User: The target is the tryptophan-rich protein (DUF2389) from Photobacterium: MANPVNPKALLHSKWTKVVVDNKEKHFEIVTVLFNDNQQVEKCVIQAVMTNRLYDIKWQDLKDDQSWLIGWN

The starting nanobody, numbered sequentially, is: EVQLVESGGGLVQAGDSLRLSCTASGRTIDDYSVAWFRQAPGKEREFVSVIVVIAGDTDYADSVRGRFSISADSAKNTVYLQMNSLKPEDTAVYYCAVGRRGGSGPLSEPELYDHWGQGTQVTVSS

Co-folded model of the target and the binder:
Amino acid sequence: MANPVNPKALLHSKWTKVVVDNKEKHFEIVTVLFNDNQQVEKCVIQAVMTNRLYDIKWQDLKDDQSWLIGWN
Amino acid sequence: EVQLVESGGGLVQAGDSLRLSCTASGRTIDDYSVAWFRQAPGKEREFVSVIVVIAGDTDYADSVRGRFSISADSAKNTVYLQMNSLKPEDTAVYYCAVGRRGGSGPLSEPELYDHWGQGTQVTVSS
């Protein structure tokens, strides 16, 4: 695990996808919902270029082979 | 358990507007992505639009972008699809659907939705 990710600071965070598909390189977290046990239940990321919305598993952001912190 | 009822379909002429409603019962829509899909006879079901209700973020299929607008009224537990500048190609049964929890992938993917309405017919004559 290479990216430090705090789910409580995740909303509105900015991300760069390492392998760019569909001209979608830059992303922003637009939704994070927590269940009663303080665990993430829903995480939605939005591609900036296309506005497409994706459900993701927030733990995927920890993988620095897939994601870089920030817009690079 | 959530149940979805679509309404507002009908027969209209090309260029007209129509507003569809999707009213949920059983659970609040605030925790869901709510989408519209449509299916014409002999065609596969296609994505129309989605809203992430609590955040307000929306997306649209390219074929309807700029003509259709999705919105939600949390107090009425209802999602709307405003369809302007209708074309004969928009003729289809329109379904609303709510997103499953724990999914991964684009919100345009029907596999991310586990509750579906029965559909409302929209027919656009030339």
């Amino acid at each position: 695990m290479a990216n430090p990710v705090n789910p409580k600071a995740l909303l509105h965070s900015k991300w760069t996808k390492v392998v760019v598909d569909n001209k979608e390189k830059h992303f922003e977290i637009v939704t994070v919902l927590f269940n009663d046990n303080q665990q993430v239940e829903k995480c939605v990321i939005q591609a900036v270029m296309t506005n497409r919305l994706y459900d993701i598993k927030w733990q995927d952001l920890k993988d620095d082979q897939s994601w870089l912190i920030g817009w690079n | 358990e959530v149940q979805l009822v679509e309404s507002g379909g009908g027969l209209v002429q090309a260029g007209d507007s129509l507003r569809l409603s999707c009213t949920a019962s059983g659970r609040t829509i605030d925790d869901y992505s709510v989408a519209w899909f449509r299916q014409a006879p002999g065609k596969e079901r296609e994505f129309v639009s989605v809203i992430v209700v609590i955040a307000g973020d929306t997306d649209y299929a390219d074929s309807v972008r700029g003509r259709f607008s999705i919105s939600a009224d949390s107090a009425k537990n209802t999602v709307y699809l405003q369809m302007n500048s209708l074309k004969p190609e928009d003729t289809a049964v329109y379904y609303c659907a709510v997103g499953r929890r724990g999914g991964s992938g684009p919100l345009s993917e029907p596999e991310l939705y586990d509750h579906w309405g029965q559909g409302t017919q929209v027919t656009v004559s030339s």

Expert: The structures and binding effects discussed here are computed, so they are plausible estimates rather than measurements.

User: What does D59L do? In the nanobody's CDR2, D59 only grazes target N51, R52 and L53.

Expert: It brings a large predicted loss. Leucine rests against target R52, while the binder's L107 loses contact with target Y54. A purely hydrophobic side chain may suit this partly polar spot poorly.

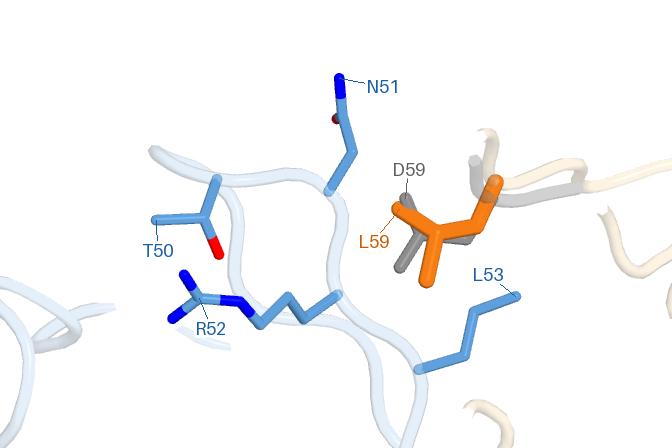
D59L is shown near target R52 and L53, with the old side chain gray, the new one orange and target residues blue. Throughout, dashed lines are the polar contacts of just the one model drawn; the discussion ignores those that don't recur across predictions.

User: What about I54N with G105R? I54 in CDR2 brushes target L33, and G105 in CDR3 forms a backbone hydrogen bond with target D55.

Expert: Predicted binding is greatly reduced. The variant cannot be placed reliably on the target, and neither change can be singled out.

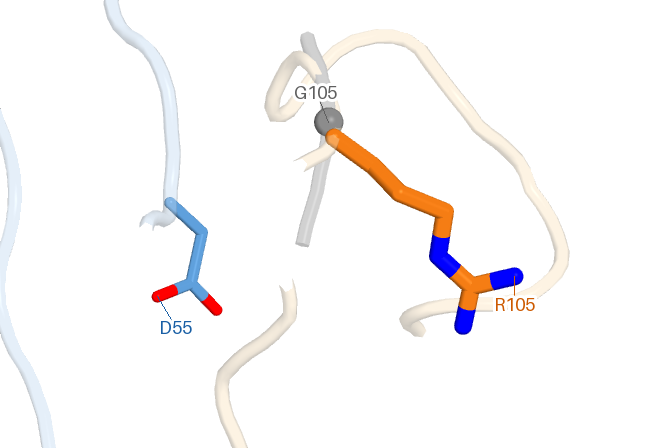
G105R is shown with target D55.

User: And D59R with P106M? D59 makes those light contacts, and P106 in CDR3 sits against target Y54.

Expert: The predicted effect is strongly negative, again with no dependable binding position. Arginine might repel target R52, or methionine might loosen the loop.

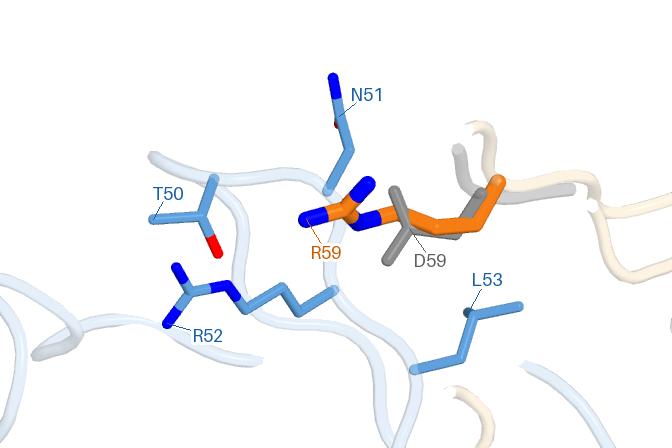
D59R is shown with target T50 through L53.

User: Suppose D59, at the edge of target N51 through L53, becomes proline?

Expert: D59P is expected to reduce affinity. Proline contacts target L53 but cannot donate a hydrogen bond, which may matter beside an exposed strand.

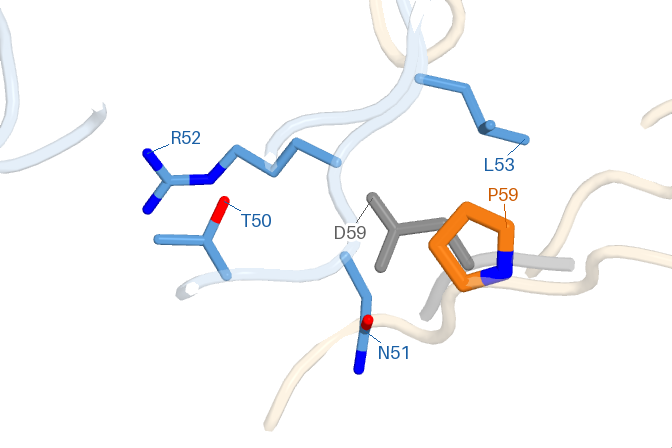
D59P is shown with target T50 through L53.

User: How about S104G and L107V in CDR3? S104 skims target D55, I56 and K57. L107 lies against target L53, Y54 and D55, with a backbone hydrogen bond to L53.

Expert: The pair gives a large predicted loss and no trustworthy placement. Valine may be too short to replace leucine, or glycine may make the loop too flexible.

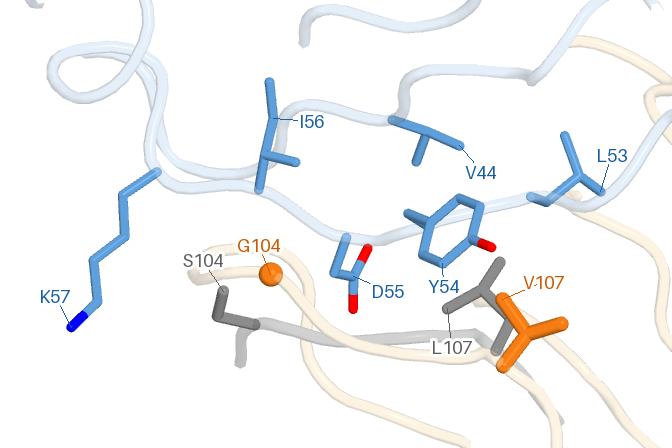
S104G and L107V are laid onto the earlier pose, beside target L53 through K57.

User: What happens with A55T and T58L in CDR2? A55 lightly touches target V30 and T31, while T58 grazes target N51 and L53.

Expert: Predicted binding is improved, and this variant becomes the baseline. T55 nestles against target T31, while L58 remains peripheral. The closer fit at T31 could explain the gain, though neither change is tested alone here.

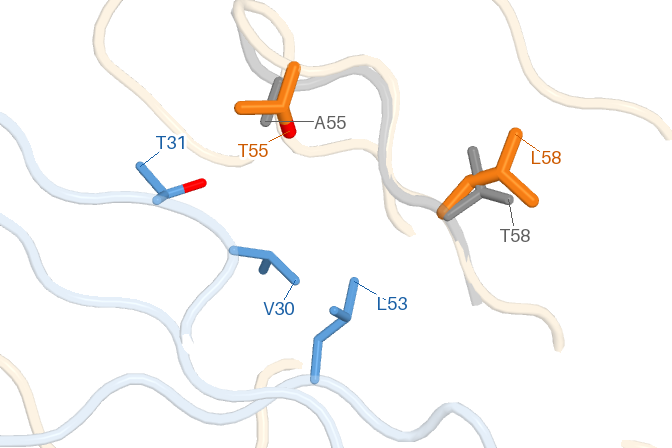
A55T and T58L are shown with target V30, T31 and L53.

User: Next is D57A. This CDR2 aspartate rests on target V30 and L53.

Expert: The predicted effect is negative. Alanine keeps both contacts, so they do not explain the loss.

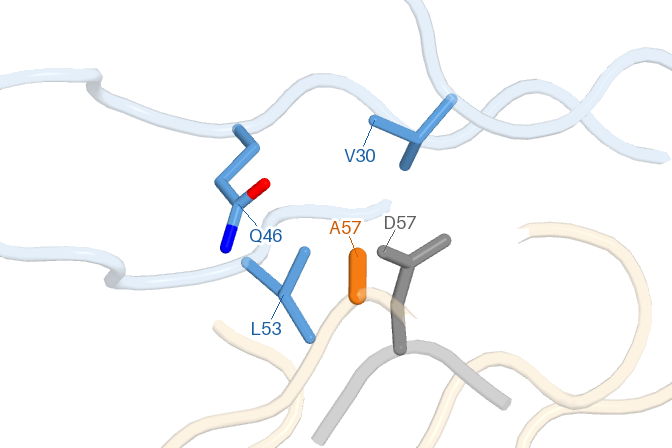
D57A is shown with target V30, Q46 and L53.

User: What if P106, lying against target Y54, becomes valine?

Expert: P106V gives a predicted loss. The nanobody sits differently, and valine makes no consistent target contact. Proline's ring probably both shapes the loop and fits the tyrosine.

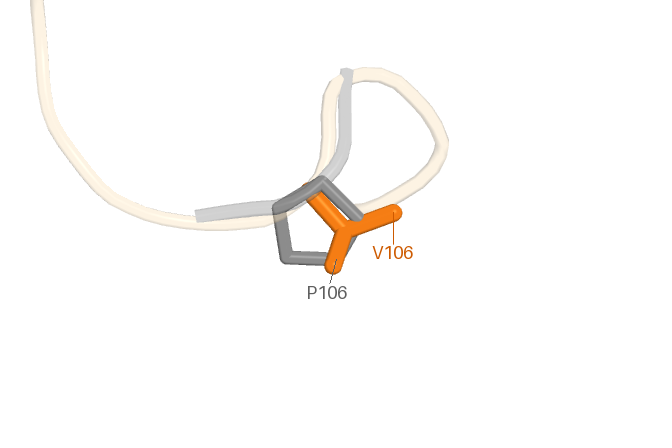
P106V is shown with the old binder laid onto the new pose and no target residue close enough to draw.

User: And L58T with P106A? L58 brushes target N51 and L53, and P106 meets target Y54.

Expert: Together they are expected to reduce affinity. The binding position shifts, T58 grazes target M49, and A106 has no lasting contact. This resembles P106V, although the change at 58 may contribute.

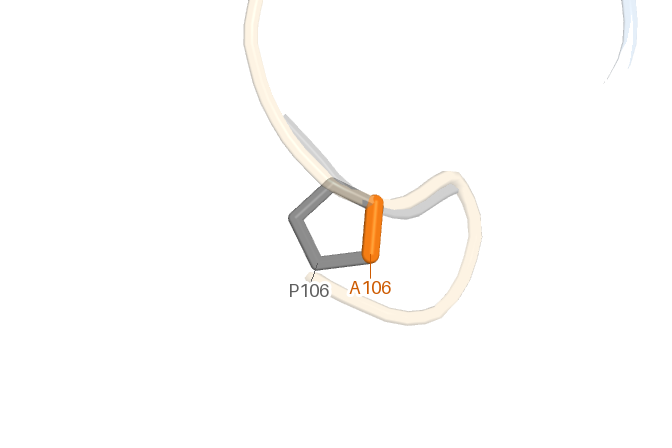
P106A is shown with the old binder laid onto the new pose and no target residue within drawing range.

User: What about D57A with D59Q? D57 contacts target V30 and L53, while D59 skims target N51 through L53.

Expert: This is a predicted gain, and both changes join the baseline. A57 keeps its contacts. Q59 lies against target R52 and L53 and hydrogen-bonds to the L53 backbone. Elsewhere, the binder's D31 reaches target L33, T55 hydrogen-bonds to target T31, and R101 fits less closely against target E41.

Since D57A alone is unfavorable, glutamine likely drives the gain. Its neutral amide can bond to the strand as leucine and proline side chains cannot, without bringing arginine's charge.

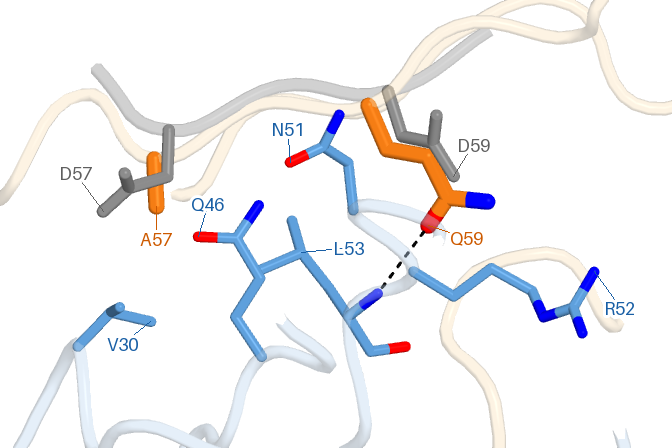
D57A and D59Q are shown with target V30, Q46, R52 and L53.

User: How does R101K fare? R101 in CDR3 forms a salt bridge with target E41.

Expert: It is expected to enhance affinity and is carried forward. Lysine rests against target E41 without the salt bridge. Its slimmer side chain may fit better while keeping a positive charge nearby.

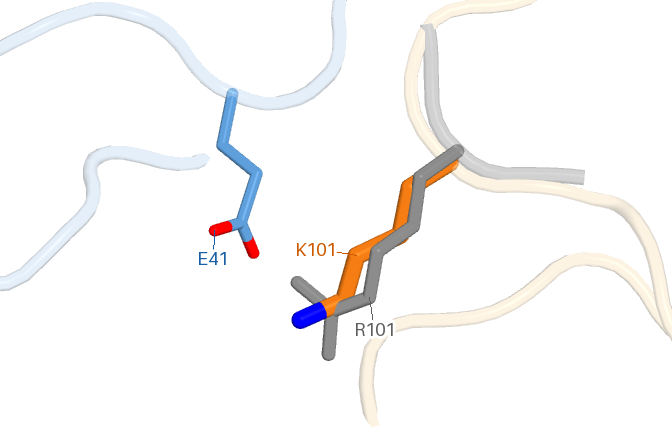
R101K is shown with target E41.

User: And L112W? L112 in CDR3 makes only faint contact with target D55.

Expert: Predicted binding is sharply reduced. Tryptophan finds no steady target contact, though the binder's Q59 gains one with target N51. Perhaps leucine supports the loop's shape in a way the bulky ring cannot.

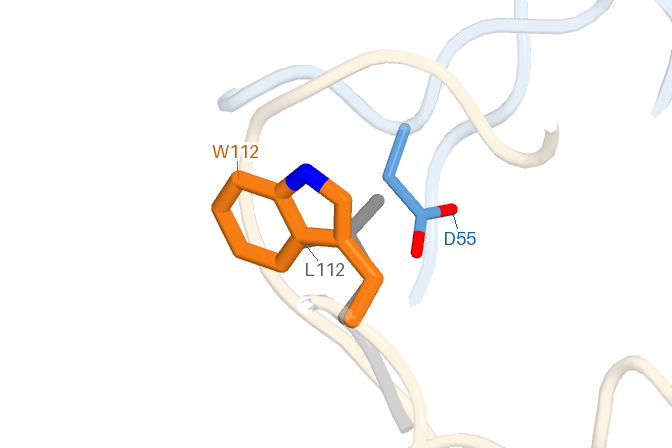
L112W is shown with target D55.

User: What does Y32F do in CDR1, where Y32 grazes target K42?

Expert: Predicted binding is essentially unchanged, so the baseline stays. Phenylalanine makes the same light contact, suggesting that the hydroxyl adds little.

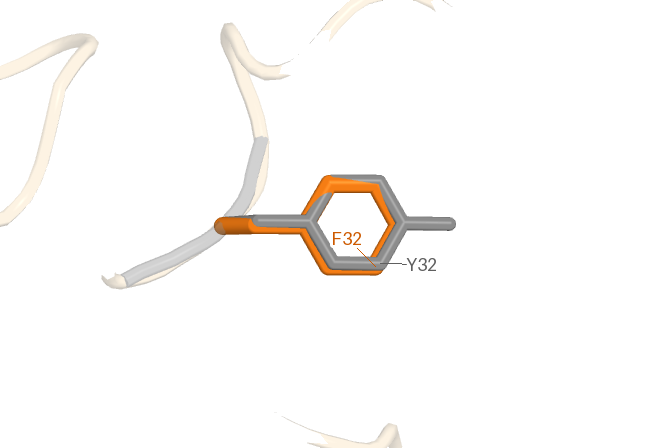
Y32F is shown with no target residue near enough to draw.

User: What about L58Y with S104R? L58 brushes target Q46, N51 and L53, and S104 skims target D55 through K57.

Expert: The predicted effect is about neutral, and neither is kept. Y58's backbone hydrogen-bonds to target Q46, and K101's to target K42. R104 lies against target K57 and forms a salt bridge with target D60. The cost of burying polar groups may offset these added contacts.

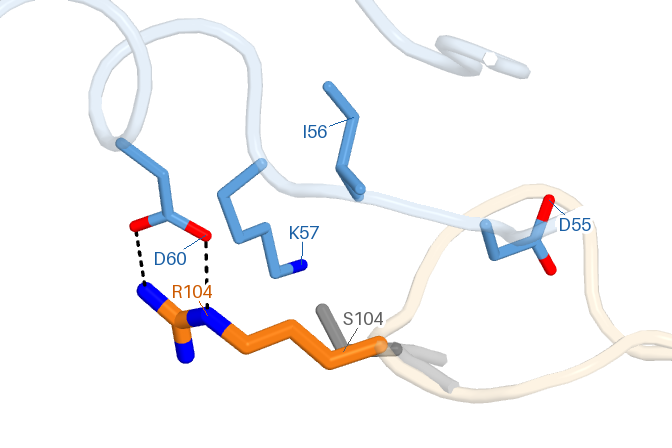
S104R is shown with target D55, I56, K57 and D60.

User: And L58Y alone, replacing the leucine that grazes target Q46, N51 and L53?

Expert: Predicted binding stays about the same, as does the baseline. Tyrosine touches the same residues just as lightly, so this position seems tolerant.

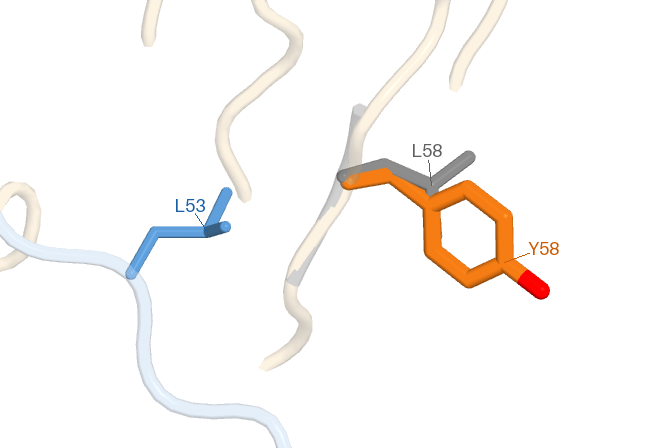
L58Y is shown with target L53.

User: How about S104F with L112P? S104 brushes target D55 through K57, and L112 brushes target D55.

Expert: There is a large predicted loss. F104 settles against all three residues and Q59 reaches target N51, but P112 has no stable contact. The binder's A57 also loses target L53, and L107 loses target Y54. As with L112W, replacing the leucine may disturb the loop, though F104 could share the blame.

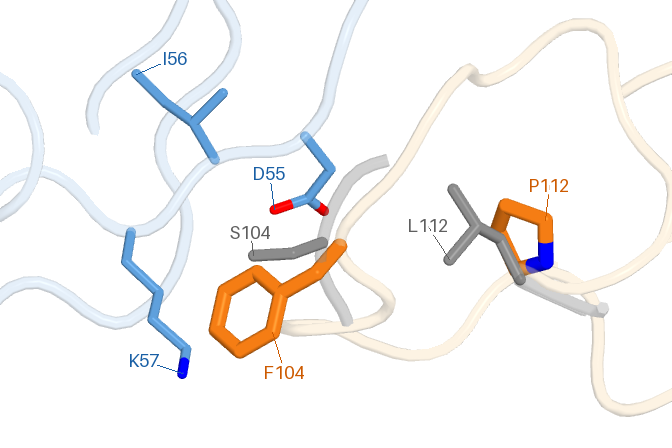
S104F and L112P are shown with target D55, I56 and K57.

User: What does G105Q do? The glycine's backbone hydrogen-bonds to that of target D55.

Expert: It is expected to reduce affinity greatly. That bond survives, and the binder's G103 adds another to target D55, but D31 moves away from target L33 and the like-charged E41. A side chain at 105 may force the nanobody to sit slightly differently.

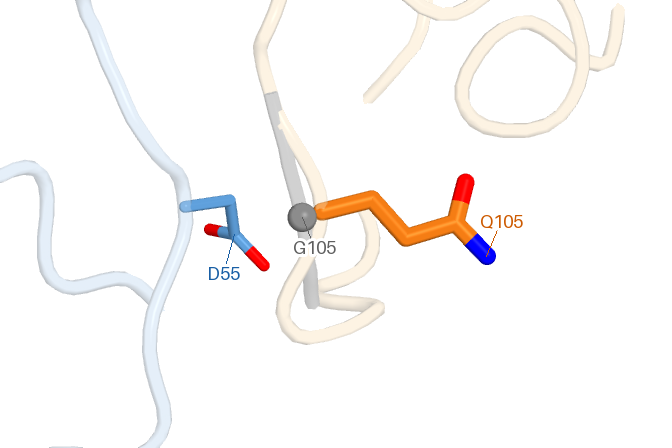
G105Q is shown with target D55.

User: And A57Y with G105K? A57 rests on target V30 and L53, and G105 has that backbone bond to target D55.

Expert: The predicted effect is strongly negative, although those contacts persist. The binder's R100 gains a salt bridge with target E41, and the G103 and S104 backbones bond to target D55. D31 again leaves target L33 and E41. The resemblance to G105Q points to the missing glycine, but tyrosine's part is unresolved.

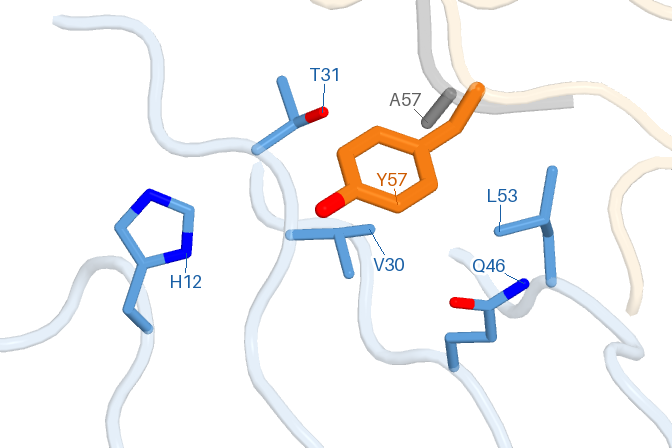
A57Y is shown with target V30, T31, Q46 and L53.

User: Which design is best overall, and what does this target want?

Expert: The best carries A55T, D57A, T58L, D59Q and R101K, with predicted binding greatly improved over the start and a confidently modelled interface: EVQLVESGGGLVQAGDSLRLSCTASGRTIDDYSVAWFRQAPGKEREFVSVIVVITGALQYADSVRGRFSISADSAKNTVYLQMNSLKPEDTAVYYCAVGRKGGSGPLSEPELYDHWGQGTQVTVSS

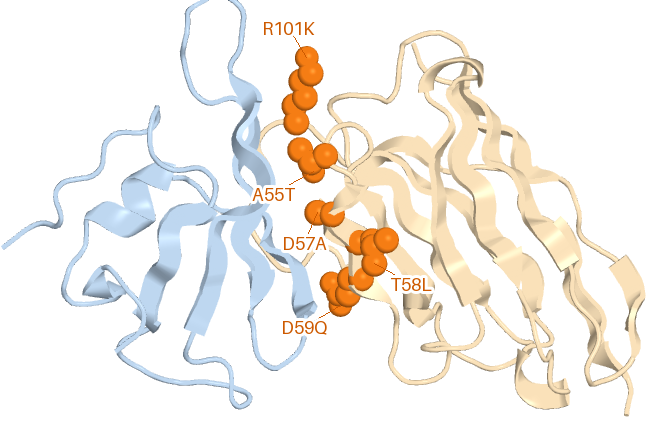
The final complex shows the target in pale blue, the binder in pale orange and the changed side chains as orange spheres.

The predictions favor keeping G105, P106 and L107 in CDR3, which follow target L53 through D55 using backbone hydrogen bonds and close nonpolar contacts. In CDR2, they favor glutamine at 59 to bond to the target L53 backbone, alanine at 57 when paired with that glutamine, and threonine at 55 against target T31. The binder's V52 also meets target T31, I54 and D31 contact target L33, and S33 hydrogen-bonds to target K42. At 101, lysine is preferred to arginine beside target E41.

Binder positions 32 and 58 tolerate the aromatic replacements tried. The predictions argue against leucine or proline at 59, any of the tested side chains at 105, and replacing P106 or L112. They also discourage adding contacts that come at the expense of the existing fit.